The target was the preprotein translocase subunit SecB from Fervidobacterium.

Target sequence: MTLKATRIGRRRRKIAYKINVVPSLEIQETEEKNYFGRVKLQIDIKGKVRNKIVRKVSVLIVEEFKGEEVDEKNFENLCKINGVANLLLIARAFIASVTSQITYPPIVLPLIDLKSWQK

Starting nanobody, numbered sequentially along the chain: QVQLVETGGGSVQAGDSLTLSCAASERTQIILYMGWYRQVPGKEREPVAALNSGGDPTNYADSVEGRFTISRDNAKNTMYLRMSSLKPEDTAVYYCAASTNYFGDEDYDYWGQGTQVTVSS

Modelled complex:
């Protein structure tokens, strides 16, 4: 016997994904103690099979915030924590939806522990 | 576009204390992770201490735990490494590092130029 059952199930090779998720924040004082914040989430996904890119997704999601009668540092922290968290939830749902098309399984972003570093 | 500058290195005697600072210049990118590494010539760079985006310490190397304290002043965008009870084996070039990518590999995106710490017996 030279042919194994595992070859029968190999219609597609597994895709190895490299994911990059880079948040950024722009804050602008509009009046004293009034602020405008723009939180951006840049997501780049490359799927490879045998060192060949077979799937590529690039998404930019932007959310804008206003803060009135607030301290700048407190507003910045809210944008960094709540703004980024909200964009991550939106991005996760959006990418899963868009990539659930015909040929490949949907791409679902891993959950992010915003308080953790490694180990 | 993150630029990291270390200060506070120098020569001290065993048992002394020394505090390193890492100032980060950044306008638009959010720094997600920061940490200190050190390197003895001829050896690989090794992790010393790390903190998360909230400024909480997350990890210390076994060899420095209880002696070193990492902290961050969010208002000044500056990270600190307070080193106490220094030993000659703590002699190394200390590097500040930062990441702006949630899912990046274990490598940091940005590194400082390093600051020398020398501990004499």
């Amino acid at each position: 016997m030279t042919l194994k059952a595992t070859r029968i199930g190999r219609r597609r090779r597994k895709i190895a994904y490299k994911i990059n998720v880079v948040p950024s924040l722009e804050i602008q004082e509009t009046e004293e103690k009034n602020y405008f914040g723009r939180v951006k989430l840049q997501i780049d996904i490359k799927g490879k099979v045998r060192n060949k890119i077979v799937r590529k997704v690039s998404v930019l999601i932007v959310e804008e915030f206003k803060g009135e009668e607030v301290d700048e540092k407190n507003f910045e922290n809210l944008c960094k924590i709540n703004g980024v968290a909200n964009l991550l939830l939106i991005a996760r749902a959006f990418i899963a939806s868009v990539t659930s098309q015909i040929t490949y399984p949907p791409i679902v972003l891993p959950l992010i522990d915003l308080k953790s570093w490694q180990k | 576009q993150v630029q990291l500058v270390e200060t506070g290195g120098g020569s001290v005697q065993a048992g002394d204390s020394l505090t390193l600072s890492c100032a980060a210049s950044e306008r638009t990118q959010i720094i997600l992770y920061m940490g200190w590494y050190r390197q003895v010539p001829g050896k690989e760079r090794e992790p010393v201490a790390a903190l998360n985006s909230g400024g909480d310490p997350t990890n210390y190397a076994d060899s420095v735990e209880g002696r070193f304290t990492i902290s961050r002043d969010n208002a000044k965008n500056t990270m600190y490494l307070r080193m106490s009870s220094l030993k000659p084996e703590d002699t190394a070039v200390y590097y500040c590092a930062a990441s702006t990518n949630y899912f990046g590999d274990e490598d940091y995106d940005y590194w400082g130029q390093g600051t020398q710490v020398t501990v004499s017996s």

All structures and effects on binding here were predicted, not measured, and could be mistaken.

The first mutant changed the binder's Gly54 to Asp in CDR2, and Tyr102 to Phe and Phe103 to Leu in CDR3. The starting design could not be placed reliably on the target, so the old residues had no known contacts. This variant was predicted to bind more strongly, and it became the baseline. Phe102 hydrogen-bonded backbone to backbone with Val21 on a target strand, while its ring lay against Val21, Pro23, Val84, Ile112 and Trp117. Leu103 met the target's Ile19, Val21, Pro110 and Ile112, and Asp54 had no stable partner. Nonpolar side chains plausibly suited this greasy surface, though no single edit could be credited.

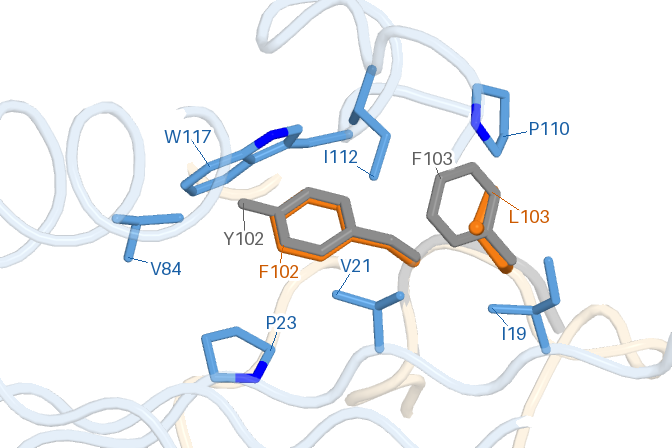
Tyr102 to Phe and Phe103 to Leu, with old side chains in gray, new ones in orange, and target residues including Val21, Val84 and Ile112 in blue. The close-ups each come from a single predicted structure, whose polar contacts are dashed; the text goes by what most predictions agree on, which may be fewer bonds.

The next mutant combined Tyr33 to Phe in CDR1, Asn52 to Phe and Gly55 to Tyr in CDR2, and Phe102 to Ile. Tyr33 had rested on the target's Trp117 and Lys119, Phe102 occupied the hydrophobic patch, and the other two had no regular contacts. Had the binder taken on these edits, the predicted result would have been a large loss of binding. No dependable pose emerged. The shorter, branched Ile may have fitted the patch poorly, but the added CDR2 rings could also have interfered.

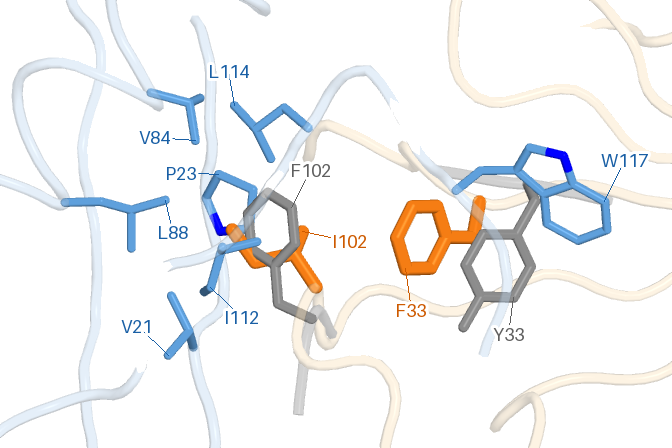
Phe102 to Ile and Tyr33 to Phe, with the target's Val21, Pro23, Ile112 and Trp117.

Thr28 to Arg, Ser53 to Thr, Thr100 to Phe and Asp107 to Glu came together. Thr28 in CDR1 had shared a backbone hydrogen bond with the target's Leu25 and touched Glu26, while Asp107 in CDR3 formed a salt bridge with its Lys119. Ser53 grazed the target's Trp117, and Thr100 grazed Val21 through Pro23. Swapped into the baseline, the set severely impaired modelled binding. The binder's position became uncertain. Every replacement was larger than the original, so crowding was one possible cause.

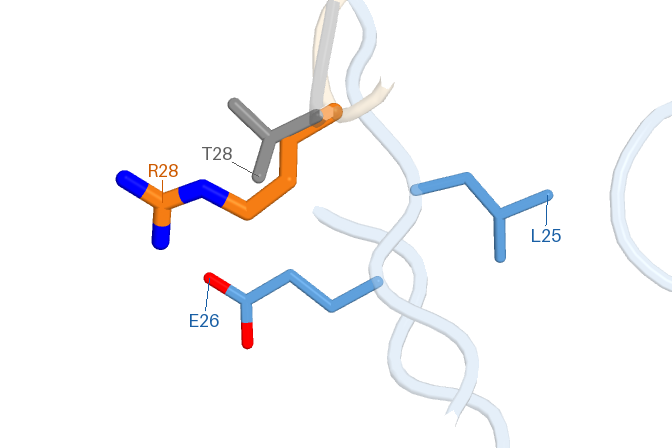
Thr28 to Arg, overlaid on the baseline pose, with the target's Leu25 and Glu26.

Another mutant carried Tyr33 to Leu, Ser53 to Ala, Pro57 to Arg and Asp109 to Tyr. Tyr33 had leaned on the target's Trp117 and Lys119, Ser53 had brushed Trp117, and the others made no lasting contact. Introducing these edits raised predicted affinity, and all were kept in the new baseline. Leu33 and Ala53 had no steady partners, Arg57 in CDR2 lightly touched the target's Lys115 and Gln118, and Tyr109 in CDR3 just reached Lys119. These contacts hardly explained the gain. The pose shifted, however, and Phe102 now also met the target's Leu88 and Leu114, so a better overall fit may have been responsible.

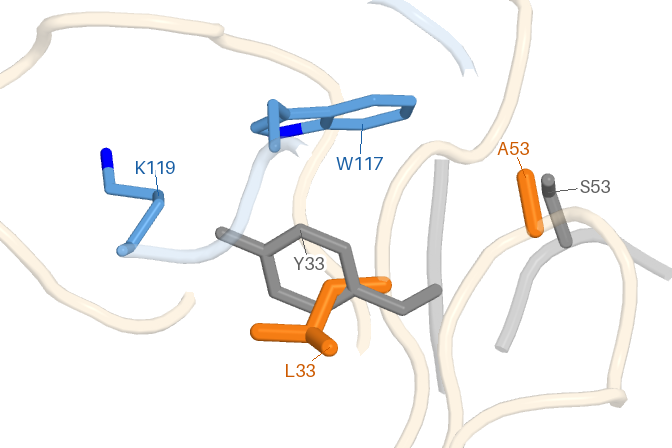
Tyr33 to Leu and Ser53 to Ala, with the target's Trp117 and Lys119.

Phe102 to Tyr, Asp105 to Asn and Tyr109 to Asp were then made in CDR3. Phe102 had sat in the hydrophobic patch, Asp105 had formed a salt bridge with the target's Lys18, and Tyr109 had skimmed Lys119. The variant was expected to bind far less strongly, and it could not be docked with confidence. Tyr would bring a hydroxyl among nonpolar residues, and Asn lacks the charge for a salt bridge. Either could have contributed.

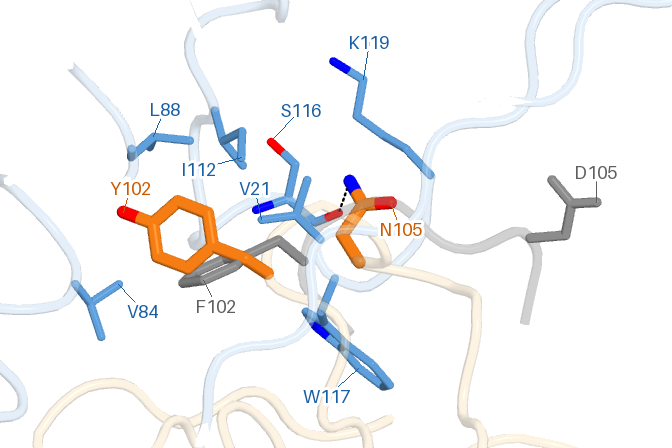
Phe102 to Tyr and Asp105 to Asn, with the target's Val21, Val84, Leu88 and Trp117.

Gln29 to Leu was a single edit in CDR1, where Gln had only brushed the target's Pro23. Had the binder adopted it, the expected result would have been weaker binding. No reliable pose was found, which so light a contact did not explain.

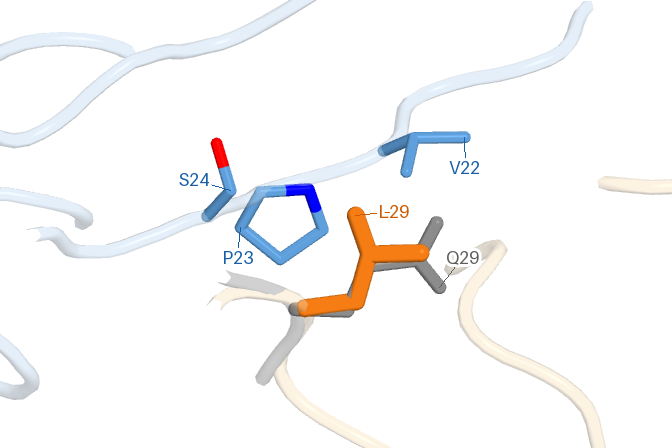
Gln29 to Leu, with the target's Val22, Pro23 and Ser24.

Ser99 to Tyr altered a residue near the start of CDR3 that had no consistent contact with the target. Placed in the baseline, this edit sharply impaired predicted binding. The complex no longer had a well-defined arrangement. A large ring here may have distorted the loop carrying the binder's Phe102 and Leu103.

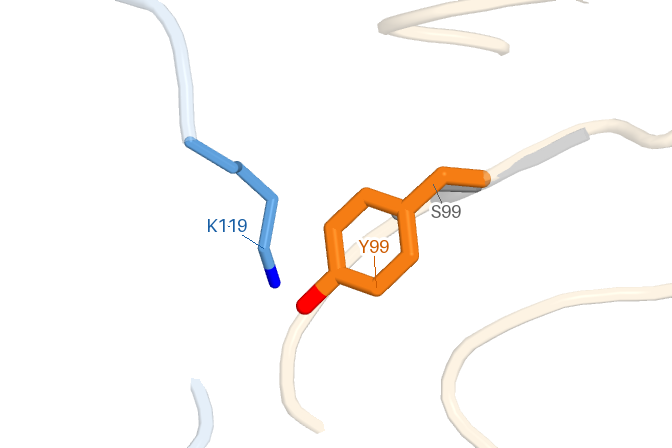
Ser99 to Tyr, overlaid on the baseline pose, with the target's Lys119.

Phe102 to Asp was tested alone. The ring had touched the target's Val21 and Pro23 on the strand, helical Val84 and Leu88, and Ile112, Leu114 and Trp117 in the C-terminal loop. Introducing Asp greatly lowered computed affinity and left no trustworthy pose. A short, charged side chain would cover little of this patch and would shed its water without gaining a charged partner, which likely explained the loss.

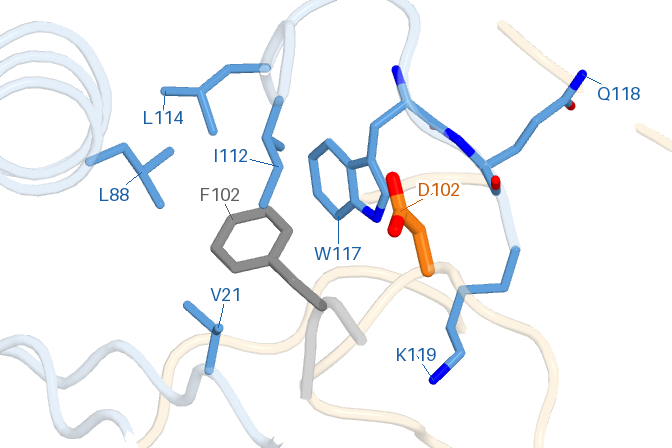
Phe102 to Asp, overlaid on the baseline pose, with the target's Val21, Leu88, Ile112 and Leu114.

The following mutant had Thr28 to Val, Ile30 to Thr, Asn101 to Asp and Leu103 to Met. Thr28 had bonded to the backbone of the target's Leu25, and Ile30 in CDR1 lay against Pro23, Ser24, Leu25 and Lys80. Asn101 in CDR3 hydrogen-bonded to the target's Asn20 and Val21 backbone and touched Val22, while Leu103 covered Ile19, Val21 and Pro110. This variant was predicted to bind much more weakly. Its placement was unresolved. Asp lacks the amide hydrogen-bond donor of Asn, and Thr is less hydrophobic than Ile, but the causes could not be separated.

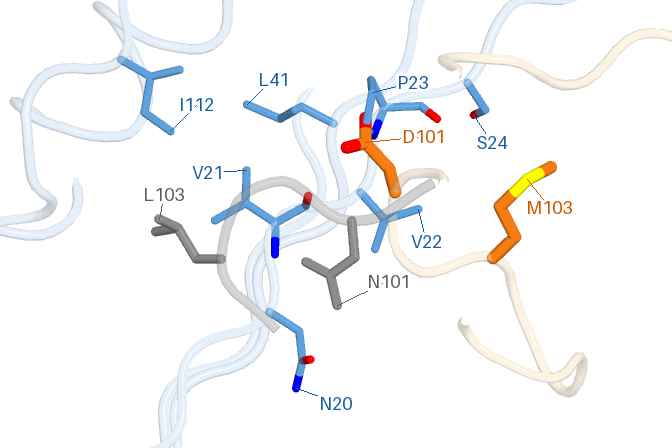
Leu103 to Met and Asn101 to Asp, overlaid on the baseline pose, with the target's Asn20, Val21 and Ile112.

Asn101 to Lys, Phe102 to Tyr and Tyr109 to Lys were combined. Asn101 and Phe102 had held the target strand around Val21, whereas Tyr109 only grazed the target's Lys119. Had the binder taken these on, the predicted result would have been a steep loss of binding. No convincing pose remained. Lys was probably a poor substitute for Asn's short-range hydrogen bonds, and added positive charge may have been unwelcome near the target's lysines. The hydroxyl at 102 was again a suspect.

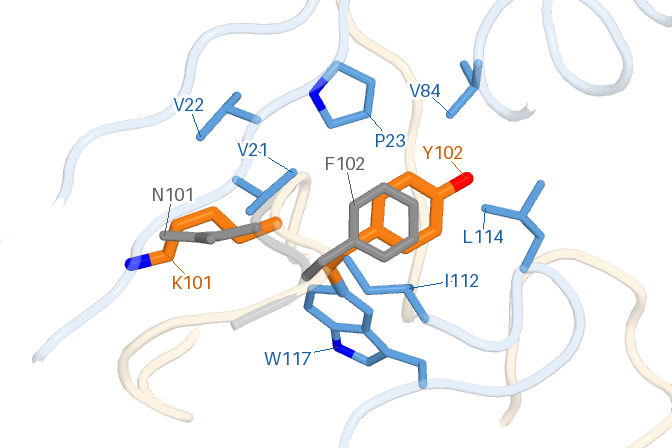
Phe102 to Tyr and Asn101 to Lys, with the target's Val21, Val22, Pro23 and Ile112.

The next edits were Phe102 to Met, Asp105 to Tyr and Asp107 to Pro. Phe102 had filled the patch and Asp105 had paired with the target's Lys18, while Asp107 by now had no steady partner. Swapped into the baseline, they impaired modelled binding. Met102 kept the backbone bond but missed the target's Leu114 and Trp117, and neither Tyr105 nor Pro107 engaged the target. The binder's Ile30 also lost Lys80, and Asn101 lost Val22. The missing salt bridge and thinner packing were both plausible causes.

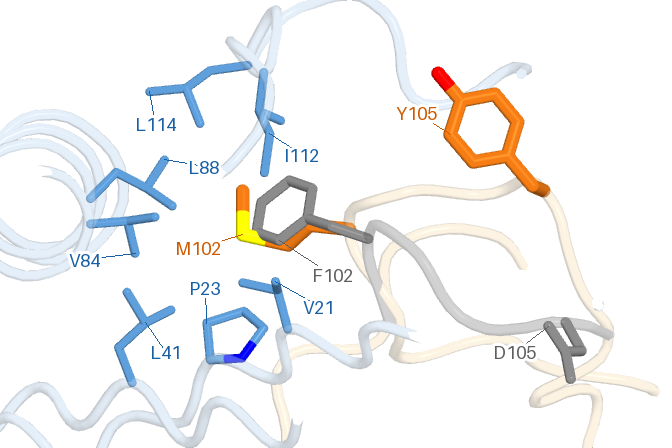
Phe102 to Met and Asp105 to Tyr, with the target's Val21, Pro23, Val84 and Leu88.

Phe102 to Leu, on its own, replaced the ring that had spanned the target's strand, helix and loop. Introducing it lowered predicted affinity. Leu102 retained the backbone bond and much of the patch, but did not reach the target's Val84 or Leu88. The binder's Asn101 lost Val22, while its Asp107 gained a salt bridge with Lys18. Leu seemed greasy enough to preserve the pose but too small to fill the site as Phe did.

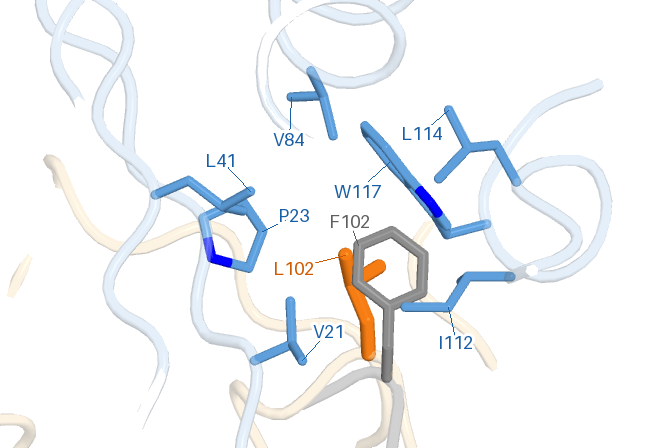
Phe102 to Leu, with the target's Val21, Pro23, Val84 and Trp117.

Phe102 to Met was next joined by Gly104 to Thr and Asp107 to Glu. Of these CDR3 residues, only Phe102, in the patch, had steadily touched the target. The variant was computed to bind less strongly. Met102 reached all of Phe's partners, Thr104 brushed the target's Trp117, and Glu107 formed a salt bridge with Lys18, although the binder's Asn101 lost Val22. The contacts gave little explanation. Flexible Met may have packed less snugly than a ring, or the loop may have needed glycine's freedom.

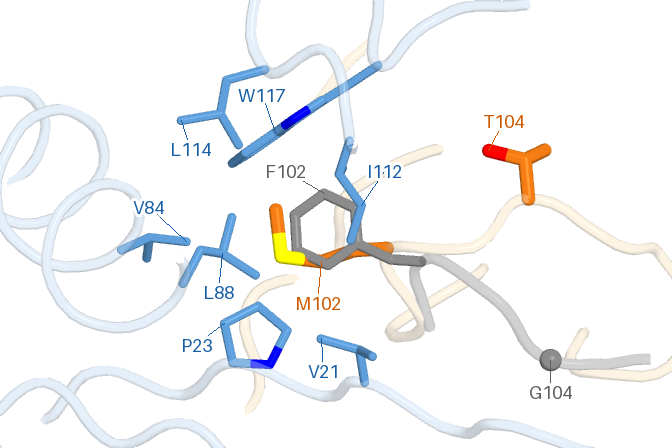
Phe102 to Met and Gly104 to Thr, with the target's Val21, Val84, Leu88 and Trp117.

Tyr108 to Asp changed a CDR3 residue with no lasting target contact. Had the binder taken on this edit, the predicted result would have been a large improvement in binding, so the mutant became the baseline. Asp108 formed a salt bridge with the target's Lys18, alongside the binder's Asp105. Ile30 lost the target's Lys80, and Phe102 no longer touched Trp117. The gain likely came from adding a complementary charge while keeping the hydrophobic anchors.

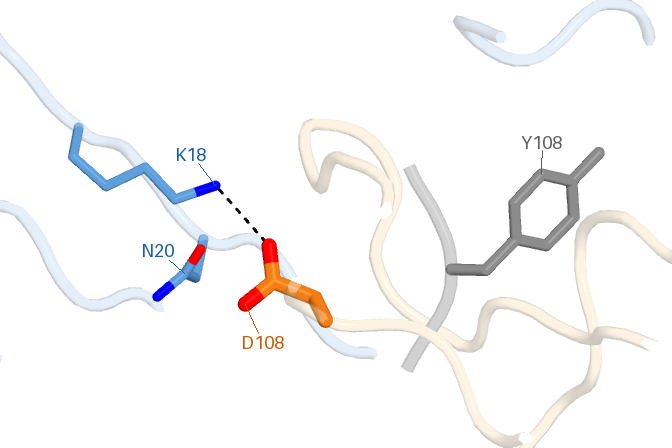
Tyr108 to Asp, with the previous binder overlaid on the new pose, beside the target's Lys18 and Asn20.

Ile30 to Phe enlarged a CDR1 residue that had rested on the target's Pro23, Ser24 and Leu25. Placed in the baseline, it impaired computed binding. Phe30 kept those contacts and added the target's Lys80 and Val84, but the binder's Phe102 lost Leu88. The new ring may have gained its reach by nudging the main anchor out of place.

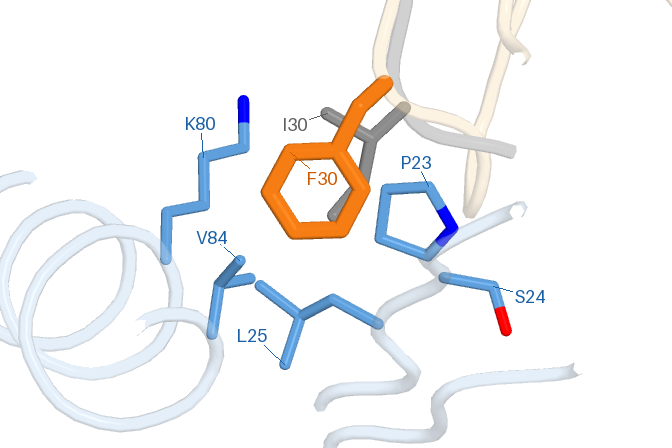
Ile30 to Phe, with the target's Pro23, Leu25, Lys80 and Val84.

Leu32 to Tyr, Phe102 to Leu and Tyr109 to Phe formed the next mutant. Leu32 in CDR1 had touched the target's Pro23, Phe102 had occupied the patch, and Tyr109 had skimmed Lys119. Introducing them lowered expected affinity. Tyr32 still met only Pro23, Leu102 missed Val84, and Phe109 had no stable contact, though the binder's Ile30 regained the target's Lys80. The result agreed with the earlier cost of Leu102 alone.

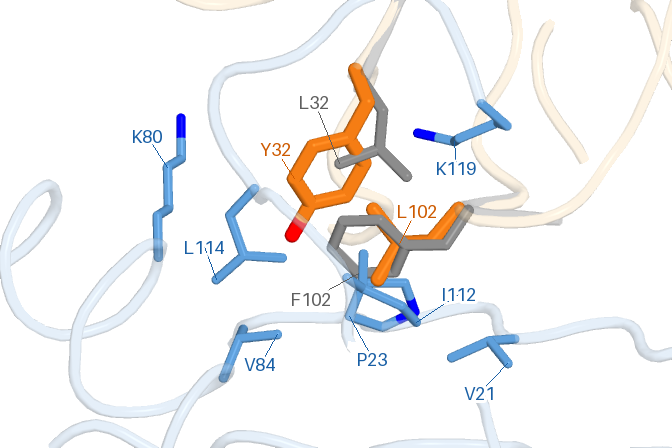
Phe102 to Leu and Leu32 to Tyr, with the target's Val21, Pro23, Val84 and Ile112.

Phe102 to Lys replaced the ring lying among the target's Val21, Pro23, Val84, Leu88, Ile112 and Leu114. This variant was predicted to bind far more weakly, and no credible pose was obtained. Together with the Asp mutant, it suggested that the patch tolerated neither sign of charge.

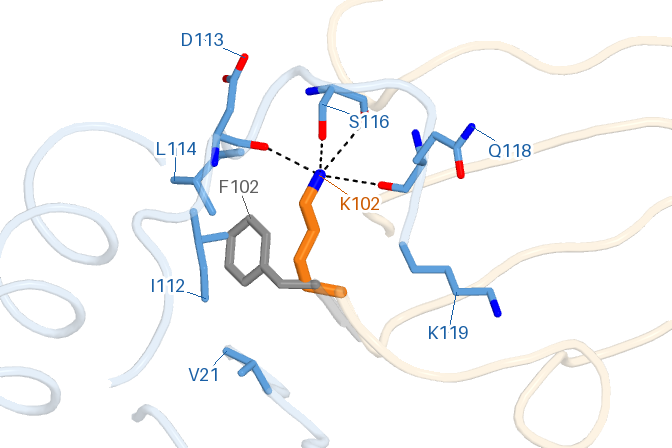
Phe102 to Lys, with the target's Val21, Ile112 and Leu114.

Asn52 to Ala, Asp54 to Pro and Leu103 to Phe were made together. In this baseline, Asn52 hydrogen-bonded to the backbone of the target's Lys115 and touched Trp117, Asp54 formed a salt bridge with Lys115, and Leu103 covered Ile19, Val21, Pro110 and Ile112. Had the binder adopted the edits, the predicted result would have been a large loss of binding. Ala52 kept only Trp117, Pro54 touched Leu114, and Phe103 had the same partners as Leu. Losing the polar hold on Lys115 was a likely cause, though a tight fit for Phe103 could not be excluded.

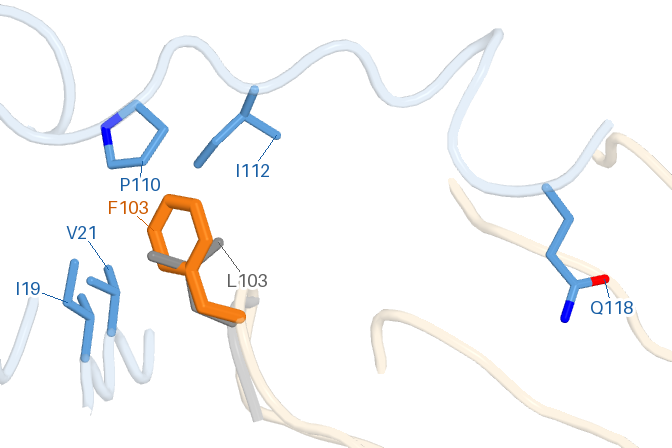
Leu103 to Phe, with the target's Ile19, Val21, Pro110 and Ile112.

A further mutant carried Thr28 to Phe, Ile30 to His, Leu103 to Ser and Asp105 to Gly. Thr28 and Ile30 had held the target strand from Pro23 to Glu26, Leu103 had covered the surface around Ile19, and Asp105 had paired with Lys18. Swapped into the baseline, the edits severely impaired predicted binding. The binder could not be positioned reliably, perhaps because nonpolar contacts and a salt bridge were given up at once.

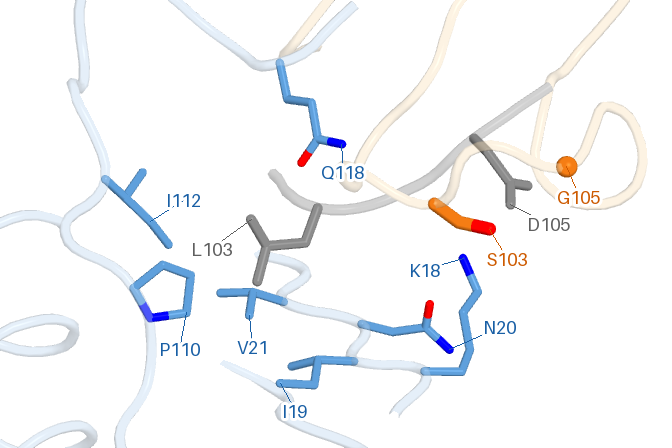
Leu103 to Ser and Asp105 to Gly, overlaid on the baseline pose, with the target's Lys18, Ile19, Val21 and Pro110.

The best design overall was the Tyr108 to Asp mutant, which also carried Leu33, Ala53, Asp54, Arg57, Phe102, Leu103 and Tyr109 from earlier edits. It was predicted to bind far better than the start, with moderate confidence in its interface.

Final sequence: QVQLVETGGGSVQAGDSLTLSCAASERTQIILLMGWYRQVPGKEREPVAALNADGDRTNYADSVEGRFTISRDNAKNTMYLRMSSLKPEDTAVYYCAASTNFLGDEDDYYWGQGTQVTVSS

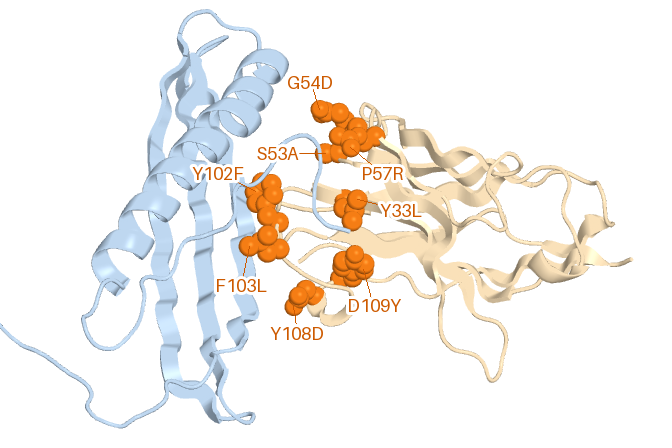
The final complex, with the target in pale blue, the binder in pale orange, and side chains that differ from the start as orange spheres.

The predictions favored a binder that followed the target strand from Lys18 to Glu26, with backbone hydrogen bonds from Phe102 to Val21 and from Thr28 to Leu25. The clearest side-chain preference was for Phe at binder position 102, in the hydrophobic patch between strand, helix and loop. Leu there was modelled as weaker, and charged residues as far weaker. Medium-sized aliphatic residues at binder positions 30, 32 and 103 completed the nonpolar surface, and Asn101 hydrogen-bonded to the strand, although only position 30 among these was edited alone.

Around that core, the models favored acidic residues at binder positions 105 and especially 108, facing the target's Lys18. In CDR2, Asn52 and Asp54 held the target's Lys115, and Arg57 hydrogen-bonded to Ser116. The predictions argued against shrinking or charging the residue at 102, placing rings at 30 or 99, putting Leu at 29, and trading away the polar contacts with the target's Lys18 and Lys115.